A loop-borne tryptophan, the only one in the site, lies beside the largely helical surface of an Actinomycetes endonuclease that serves here as the target. The surface mixes aliphatic and aromatic side chains with many basic ones, and the binder is an 85-residue miniprotein. Every structure and every judgement of binding that follows comes from computational prediction, not from measurement.

Target sequence: MAEAASNGRVRVTGPNRQLPEKTITIKWEPGMPKVEFRRKAEALKRLGEEGKLYKATNPVARDRKVTKSYRQHIIDRIWELYHERNPEFANKLIKRVTEKMDPDHVWELQLGGPDNWDNLRFLDRKTNRTIGMYQIWPQIKNLPDGTPIRIEVIGPPD

Starting binder sequence: ESEEDILTEILDLFFRASVKKGVRASYAYDDYDSDSSSSSSSSSFTSKETKDALKVLIKENKDDKEIVDGLEIFLEDVEEEEEEE

Predicted starting complex, target first:
Amino acid sequence: MAEAASNGRVRVTGPNRQLPEKTITIKWEPGMPKVEFRRKAEALKRLGEEGKLYKATNPVARDRKVTKSYRQHIIDRIWELYHERNPEFANKLIKRVTEKMDPDHVWELQLGGPDNWDNLRFLDRKTNRTIGMYQIWPQIKNLPDGTPIRIEVIGPPD
Amino acid sequence: ESEEDILTEILDLFFRASVKKGVRASYAYDDYDSDSSSSSSSSSFTSKETKDALKVLIKENKDDKEIVDGLEIFLEDVEEEEEEE
């Protein structure tokens, strides 16, 4: 949507159906945990099929407080589950969350996703970077804001 | 599978699994209930889906006692939630 339109600085809040739809590809690569990849890619594919994805104006407007509180919430939940019966296992999970994973917007902010806890899940840091920075962004960076987006998913093999 | 891969799979199940409603983080947790029927992609698993996935992981990792113990604690927690439903 481009209701407050002005040249070059239109902030869109939804897909612009007058623009041609762009299909982009998300590809599984060796080293990506398959479960996490499928969750992320299939969620985006479904959002595209629902007509919700578009080139957003705001690839950098994320609130660190939202992701920081989400990280703490997840750490607290792990501790609650395990601290009495297997604190060593809790520590292993928490270490993984803090050292190798990042909060990830399942519906990418660059594709119009909201910046709240409902849209956050932890994702392997390398997988997250590959999908967001090295697959999605290059395919959309030069599209007009508001371009409707569809997702094709390649892999993983069975 | 490496221990890191298994821990990542456990964490993904944990993130997707249903959360006990009686344990809440602060005010930010209030978002959970706003829109259970939203068409946005909730990648949550039902308790049954989580339980089934945990059983597969336990079978696949049966020779690693530490992993199995962690998975069984998680499975027990999921089964308790199922009784509340």

In the starting model, the binder's first helix lays L7, I10, L11, F14 and F15 against a nonpolar surface that includes target I74, I78, L81, F89, L93, V97 and F122. Binder E3, E4 and D12 pair with target K92, R96 and R39, respectively. The binder's fourth helix lies alongside, meeting target L81, Y82, R85, N86 and K92. Each trial applies an edit to the parent sequence, meaning the best design so far, and only an edit predicted to improve on it is carried forward.

## Trial 1: D31->T

Binder D31 sits in a loop and has no stable contact with the target. The D31->T form is predicted to perform on a par with the parent sequence. Threonine finds no partner either, so the lost charge is probably too remote to matter.

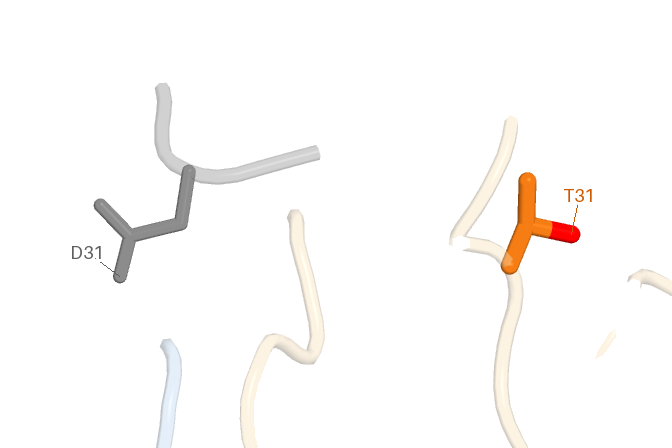
D31->T with the old binder laid onto the new pose, the old side chain gray and the new orange; target residues, blue in close-ups, are too distant to be drawn. These views use one predicted model apiece and draw its polar contacts as dashes; the discussion ignores those that don't recur across predictions.

## Trial 2: A25->L

Modeled next is A25->L, at another binder loop position lacking a regular partner, and it appears to leave binding unaffected. Leucine only grazes target D118, while binder E4 loses its salt bridge to target R96. The larger side chain presumably buries little additional surface.

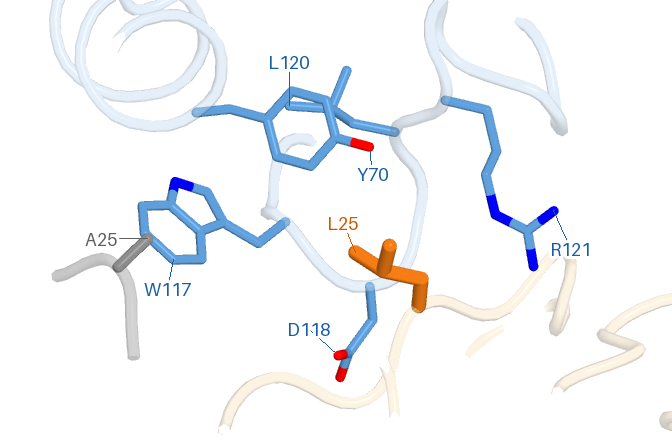
A25->L, with the old binder overlaid on the new pose, near target Y70, W117 and D118.

## Trial 3: V23->W

The edit V23->W places a large ring in a binder loop where valine makes no lasting contact. The predicted outcome for binding is no change. Tryptophan does rest against target Y70, but an aromatic contact made from a possibly mobile loop may contribute little.

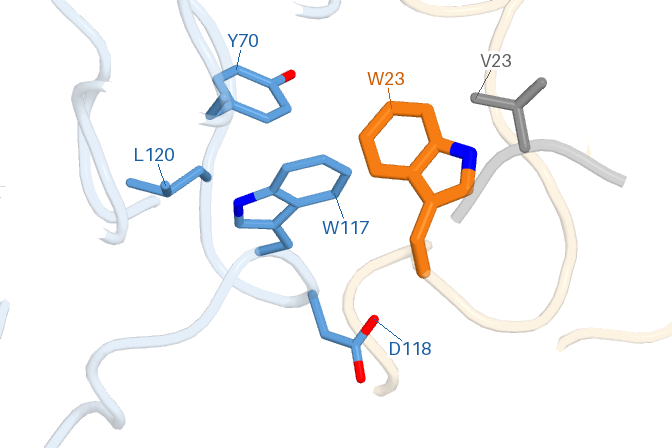
V23->W, with the old binder overlaid on the new pose, near target Y70 and W117.

## Trial 4: F14->W

In the binder's first helix, F14 lies against target R77, I78 and L81. The F14->W form is predicted to perform worse than the parent sequence. Tryptophan reaches the same residues, but the binder shifts on the target. A plausible reading is that the bulkier ring is hard to accommodate against the target helix and gains no new partner in return.

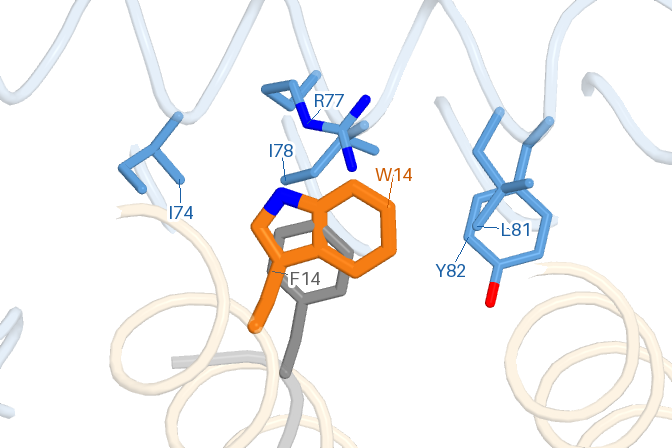
F14->W beside target R77, I78 and L81.

## Trial 5: F14->I

The edit F14->I replaces the same phenylalanine, still against target R77, I78 and L81, with a branched aliphatic residue. In the model it appears to enhance binding, and it enters the parent sequence.

Isoleucine retains target R77 and L81 as the pose changes. Binder T8 now meets target M101 and binder F15 reaches target W117, although binder I73 leaves target L81 and binder D5 approaches the like charge of target E36. Taken with the tryptophan result, this suggests that a smaller hydrophobic side chain lets the whole helix settle more favorably.

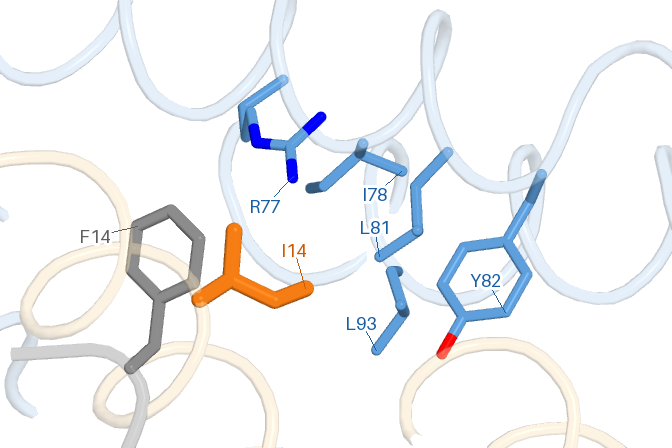
F14->I, with the old binder overlaid on the new pose, beside target R77, I78 and L81.

## Trial 6: E1->T

At the binder's amino terminus, where glutamate just brushes target V35, the edit is E1->T. Computed binding shows no appreciable change. Threonine holds no contact, which suggests that the original touch is incidental.

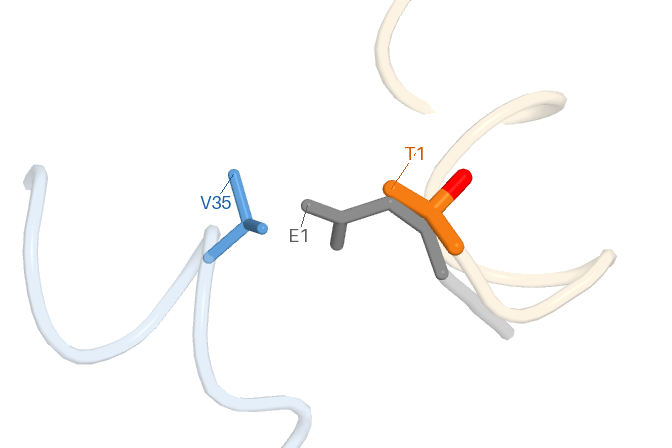
E1->T near target V35.

## Trial 7: I67->V

Binder I67, in the fourth helix, makes only glancing contact with target F89. Against the target, the I67->V form is expected to match the parent sequence. Valine, one carbon smaller, no longer reaches the ring, and so marginal a contact seems dispensable.

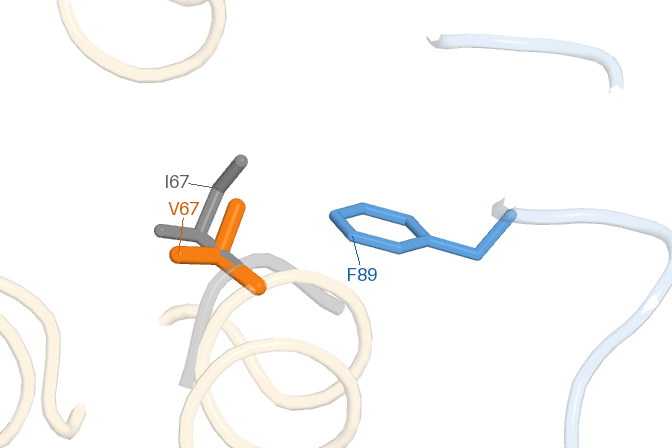
I67->V near target F89.

## Trial 8: R16->A

In the first helix, binder R16 lies close to the similarly charged target R121. What is modeled is R16->A, and it appears to leave binding unaffected. Alanine has no target partner. Binder F15 moves from target W117 to R121, binder S43 switches its hydrogen bond from target D118 to R121, and binder D12 loses its salt bridge to that arginine. Any relief of repulsion may be offset by these rearrangements.

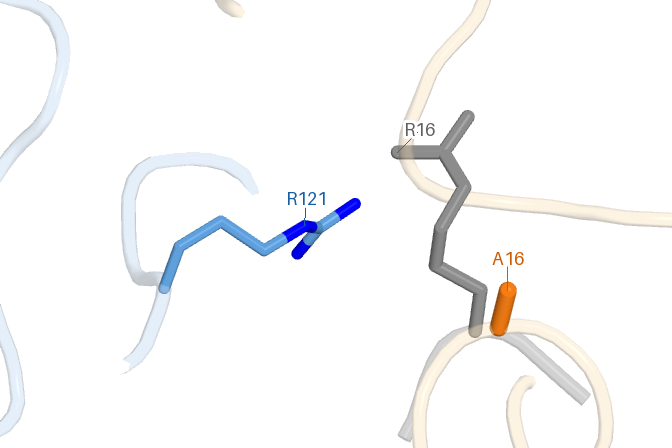
R16->A beside target R121.

## Trial 9: D77->G

The edit D77->G removes a side chain of the binder's fourth helix that pairs with target R77 and leans on target L81. The predicted outcome is no change in binding. Glycine keeps neither interaction, so both are probably modest contributors, as is common where a charged group can interact with water instead.

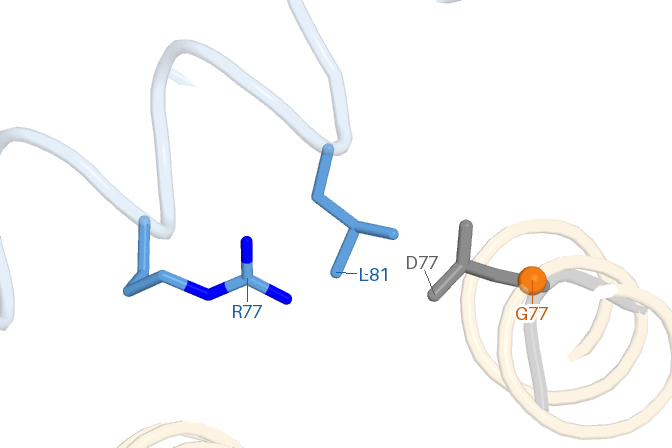
D77->G beside target R77 and L81.

## Trial 10: D5->N

Binder D5, early in the first helix, touches target V35 and sits near the negative charge of target E36. The D5->N form performs about as well as the parent sequence in the prediction. Asparagine keeps the V35 contact and removes the like-charge pairing, which implies that the repulsion is weak.

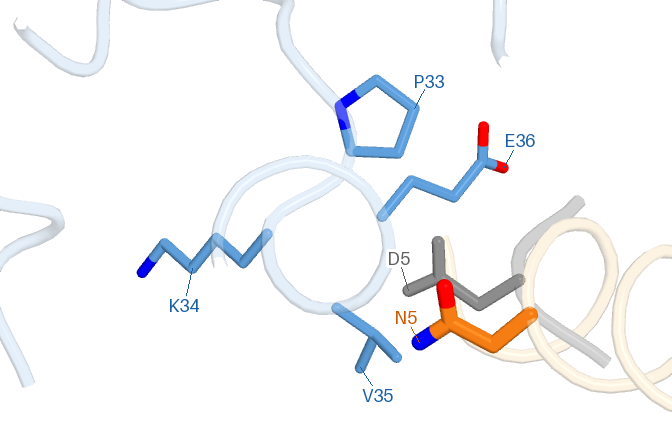
D5->N beside target V35 and E36.

## Trial 11: F15->A

The ring of binder F15, in the first helix, contacts target Y70, H73, I74 and W117. The edit modeled here is F15->A, and it appears to enhance binding. The parent sequence now carries both F14->I and F15->A.

Alanine touches only target I74, and the pose moves again. Binder I10 gains contact with target L93, and binder S18 forms a backbone hydrogen bond with target H73. Binder D5 is no longer close to target E36, while binder T8 loses its hydrogen bond to E36 and binder L7 its contact with target R96. Despite its many neighbors, the ring may have been holding the helix in a less favorable position.

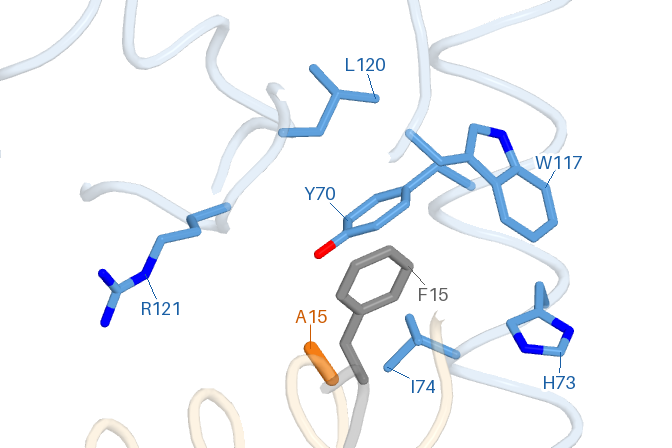
F15->A among target Y70, H73, I74 and W117.

## Trial 12: E4->D

Binder E4, in the first helix, lies against target R96, and E4->D shortens it. The computed outcome for binding is no change. Aspartate keeps the contact and adds a salt bridge to R96, but the backbone hydrogen bond between binder S18 and target H73 disappears. Gain and loss may cancel.

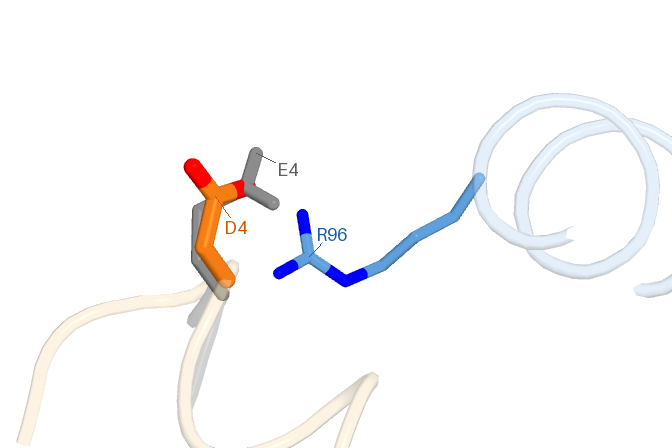
E4->D beside target R96.

## Trial 13: D31->T

The loop edit D31->T recurs in the present parent sequence, where binder D31 still has no target partner. The edited form is again predicted to perform at the same level. Threonine also stays clear of the target, consistent with a position outside the interface in both backgrounds.

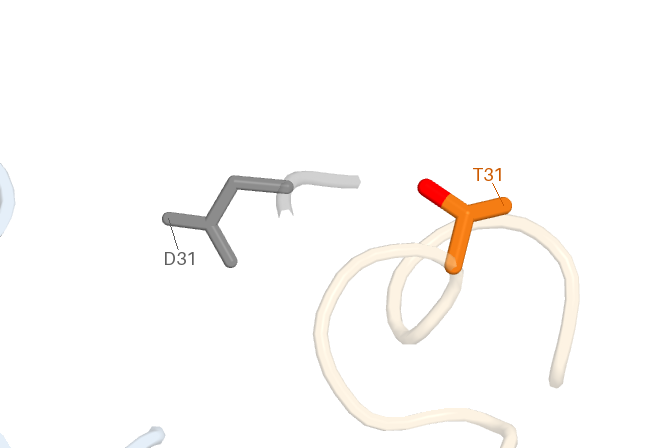
D31->T, with the old binder overlaid on the new pose and no target residue near enough to draw.

## Trial 14: I14->T

Binder I14 now rests against target R77, I78 and L81. When I14->T is modeled, it appears to impair binding. Threonine keeps only R77, and new contacts from binder L7 to target R96 and from binder I67 to target F89 do not compensate. Threonine is branched like isoleucine but smaller and polar, so the likely cost is lost hydrophobic contact with target I78 and L81. The benefit of trimming this position seems to have a limit.

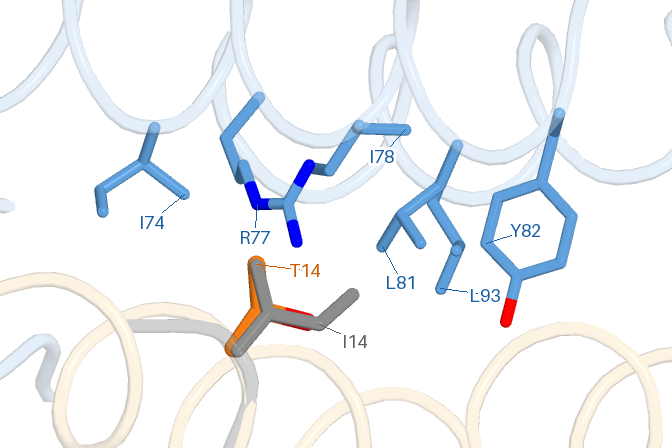
I14->T beside target R77, I78 and L81.

## Trial 15: L11->H

Midway along the first helix, binder L11 sits against target V97 and F122, and the edit is L11->H. The predicted outcome for binding is a large decline. Histidine makes no stable contact and the binder is displaced, with binder L7 losing target F89 and L93 and binder A15 losing target I74. A polar ring is probably a poor match for this nonpolar patch, and the spread of the losses suggests that leucine anchors the helix.

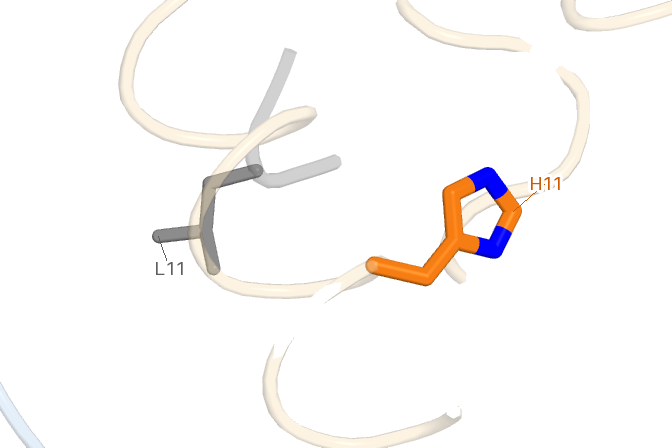
L11->H, with the old binder overlaid on the new pose and no target residue near enough to draw.

## Trial 16: S18->E

At the end of the first helix, binder S18 shares a backbone hydrogen bond with target H73. The S18->E form is predicted to perform on a par with the parent sequence. Glutamate hydrogen-bonds to H73, lies against target H73, I74 and R77, and forms a salt bridge with R77, while binder A15 gains target F122. Binder K21, however, comes near the like charge of target R77. That repulsion, or the cost of desolvating glutamate, may offset the gains, but the contacts alone do not settle it.

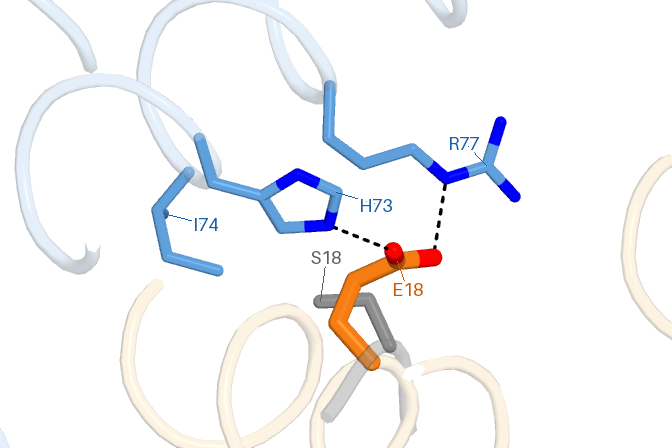
S18->E beside target H73, I74 and R77.

## Trial 17: E66->I

In the fourth helix, binder E66 lies along target K92 and forms a salt bridge with it. The modeled edit, E66->I, appears to leave binding unaffected. Isoleucine merely skims target F89, and the backbone hydrogen bond between binder S18 and target H73 is lost. The salt bridge seems expendable, perhaps because binder E3 also pairs with K92.

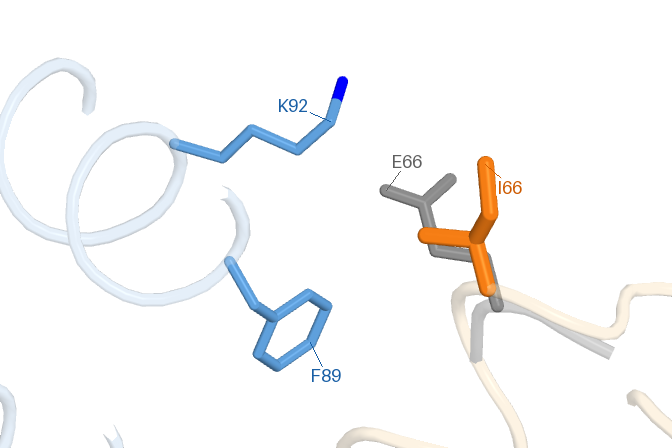
E66->I near target F89 and K92.

## Trial 18: A15->S

The edit A15->S adds a hydroxyl to the binder alanine that touches target I74. The expected outcome for binding is no change, so alanine stays. Serine preserves the I74 contact, suggesting that small size matters more here than strict hydrophobicity.

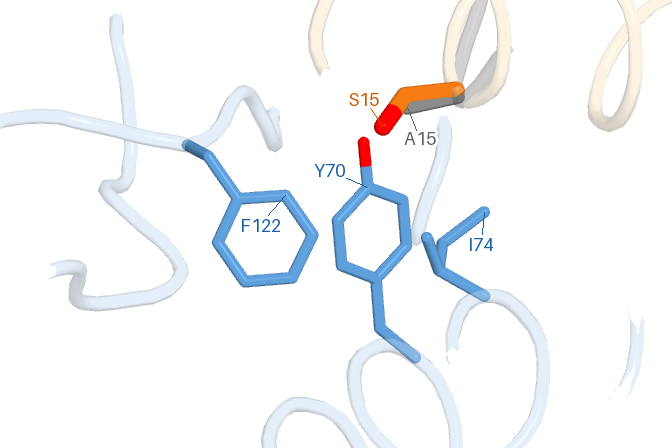
A15->S near target Y70, I74 and F122.

## The resulting design

The best design carries F14->I and F15->A. It is predicted to bind far better than the starting sequence, and its interface is modeled with confidence.

Final binder sequence: ESEEDILTEILDLIARASVKKGVRASYAYDDYDSDSSSSSSSSSFTSKETKDALKVLIKENKDDKEIVDGLEIFLEDVEEEEEEE

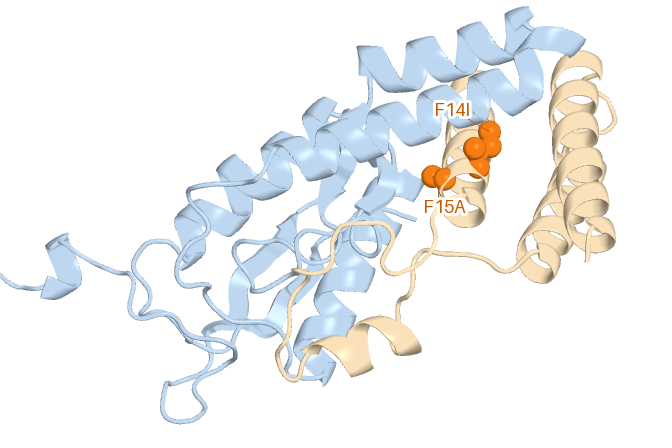
The whole final complex, with the target pale blue, the binder pale orange and the side chains introduced by F14->I and F15->A as orange spheres.

The predictions favor a first helix that presents a compact aliphatic face to the target. Binder L7 and I10 cover target F89 and L93, and binder L11 meets target V97 and F122, where histidine is the most damaging replacement tried. Binder position 14 is best served by a medium-sized hydrophobic residue against target R77, I78 and L81: isoleucine outperforms phenylalanine, tryptophan falls below phenylalanine, and threonine falls below isoleucine. Binder position 15 favors a small residue, alanine or serine, against target I74.

Around this core, binder V19 and V23 reach the target's loop tryptophan, W117, and the fourth helix sets I73 against target Y82 and R85 and F74 against target L81. Acidic binder residues complement target R39, R77, R85, K92 and R121, although the individual salt bridges added or removed make little difference to predicted binding, as do the loop edits tried. The models therefore favor avoiding bulky aromatic rings at binder positions 14 and 15 and polar side chains at 11 and 14, and they reward the fit of the central helix more than added contacts at its margins.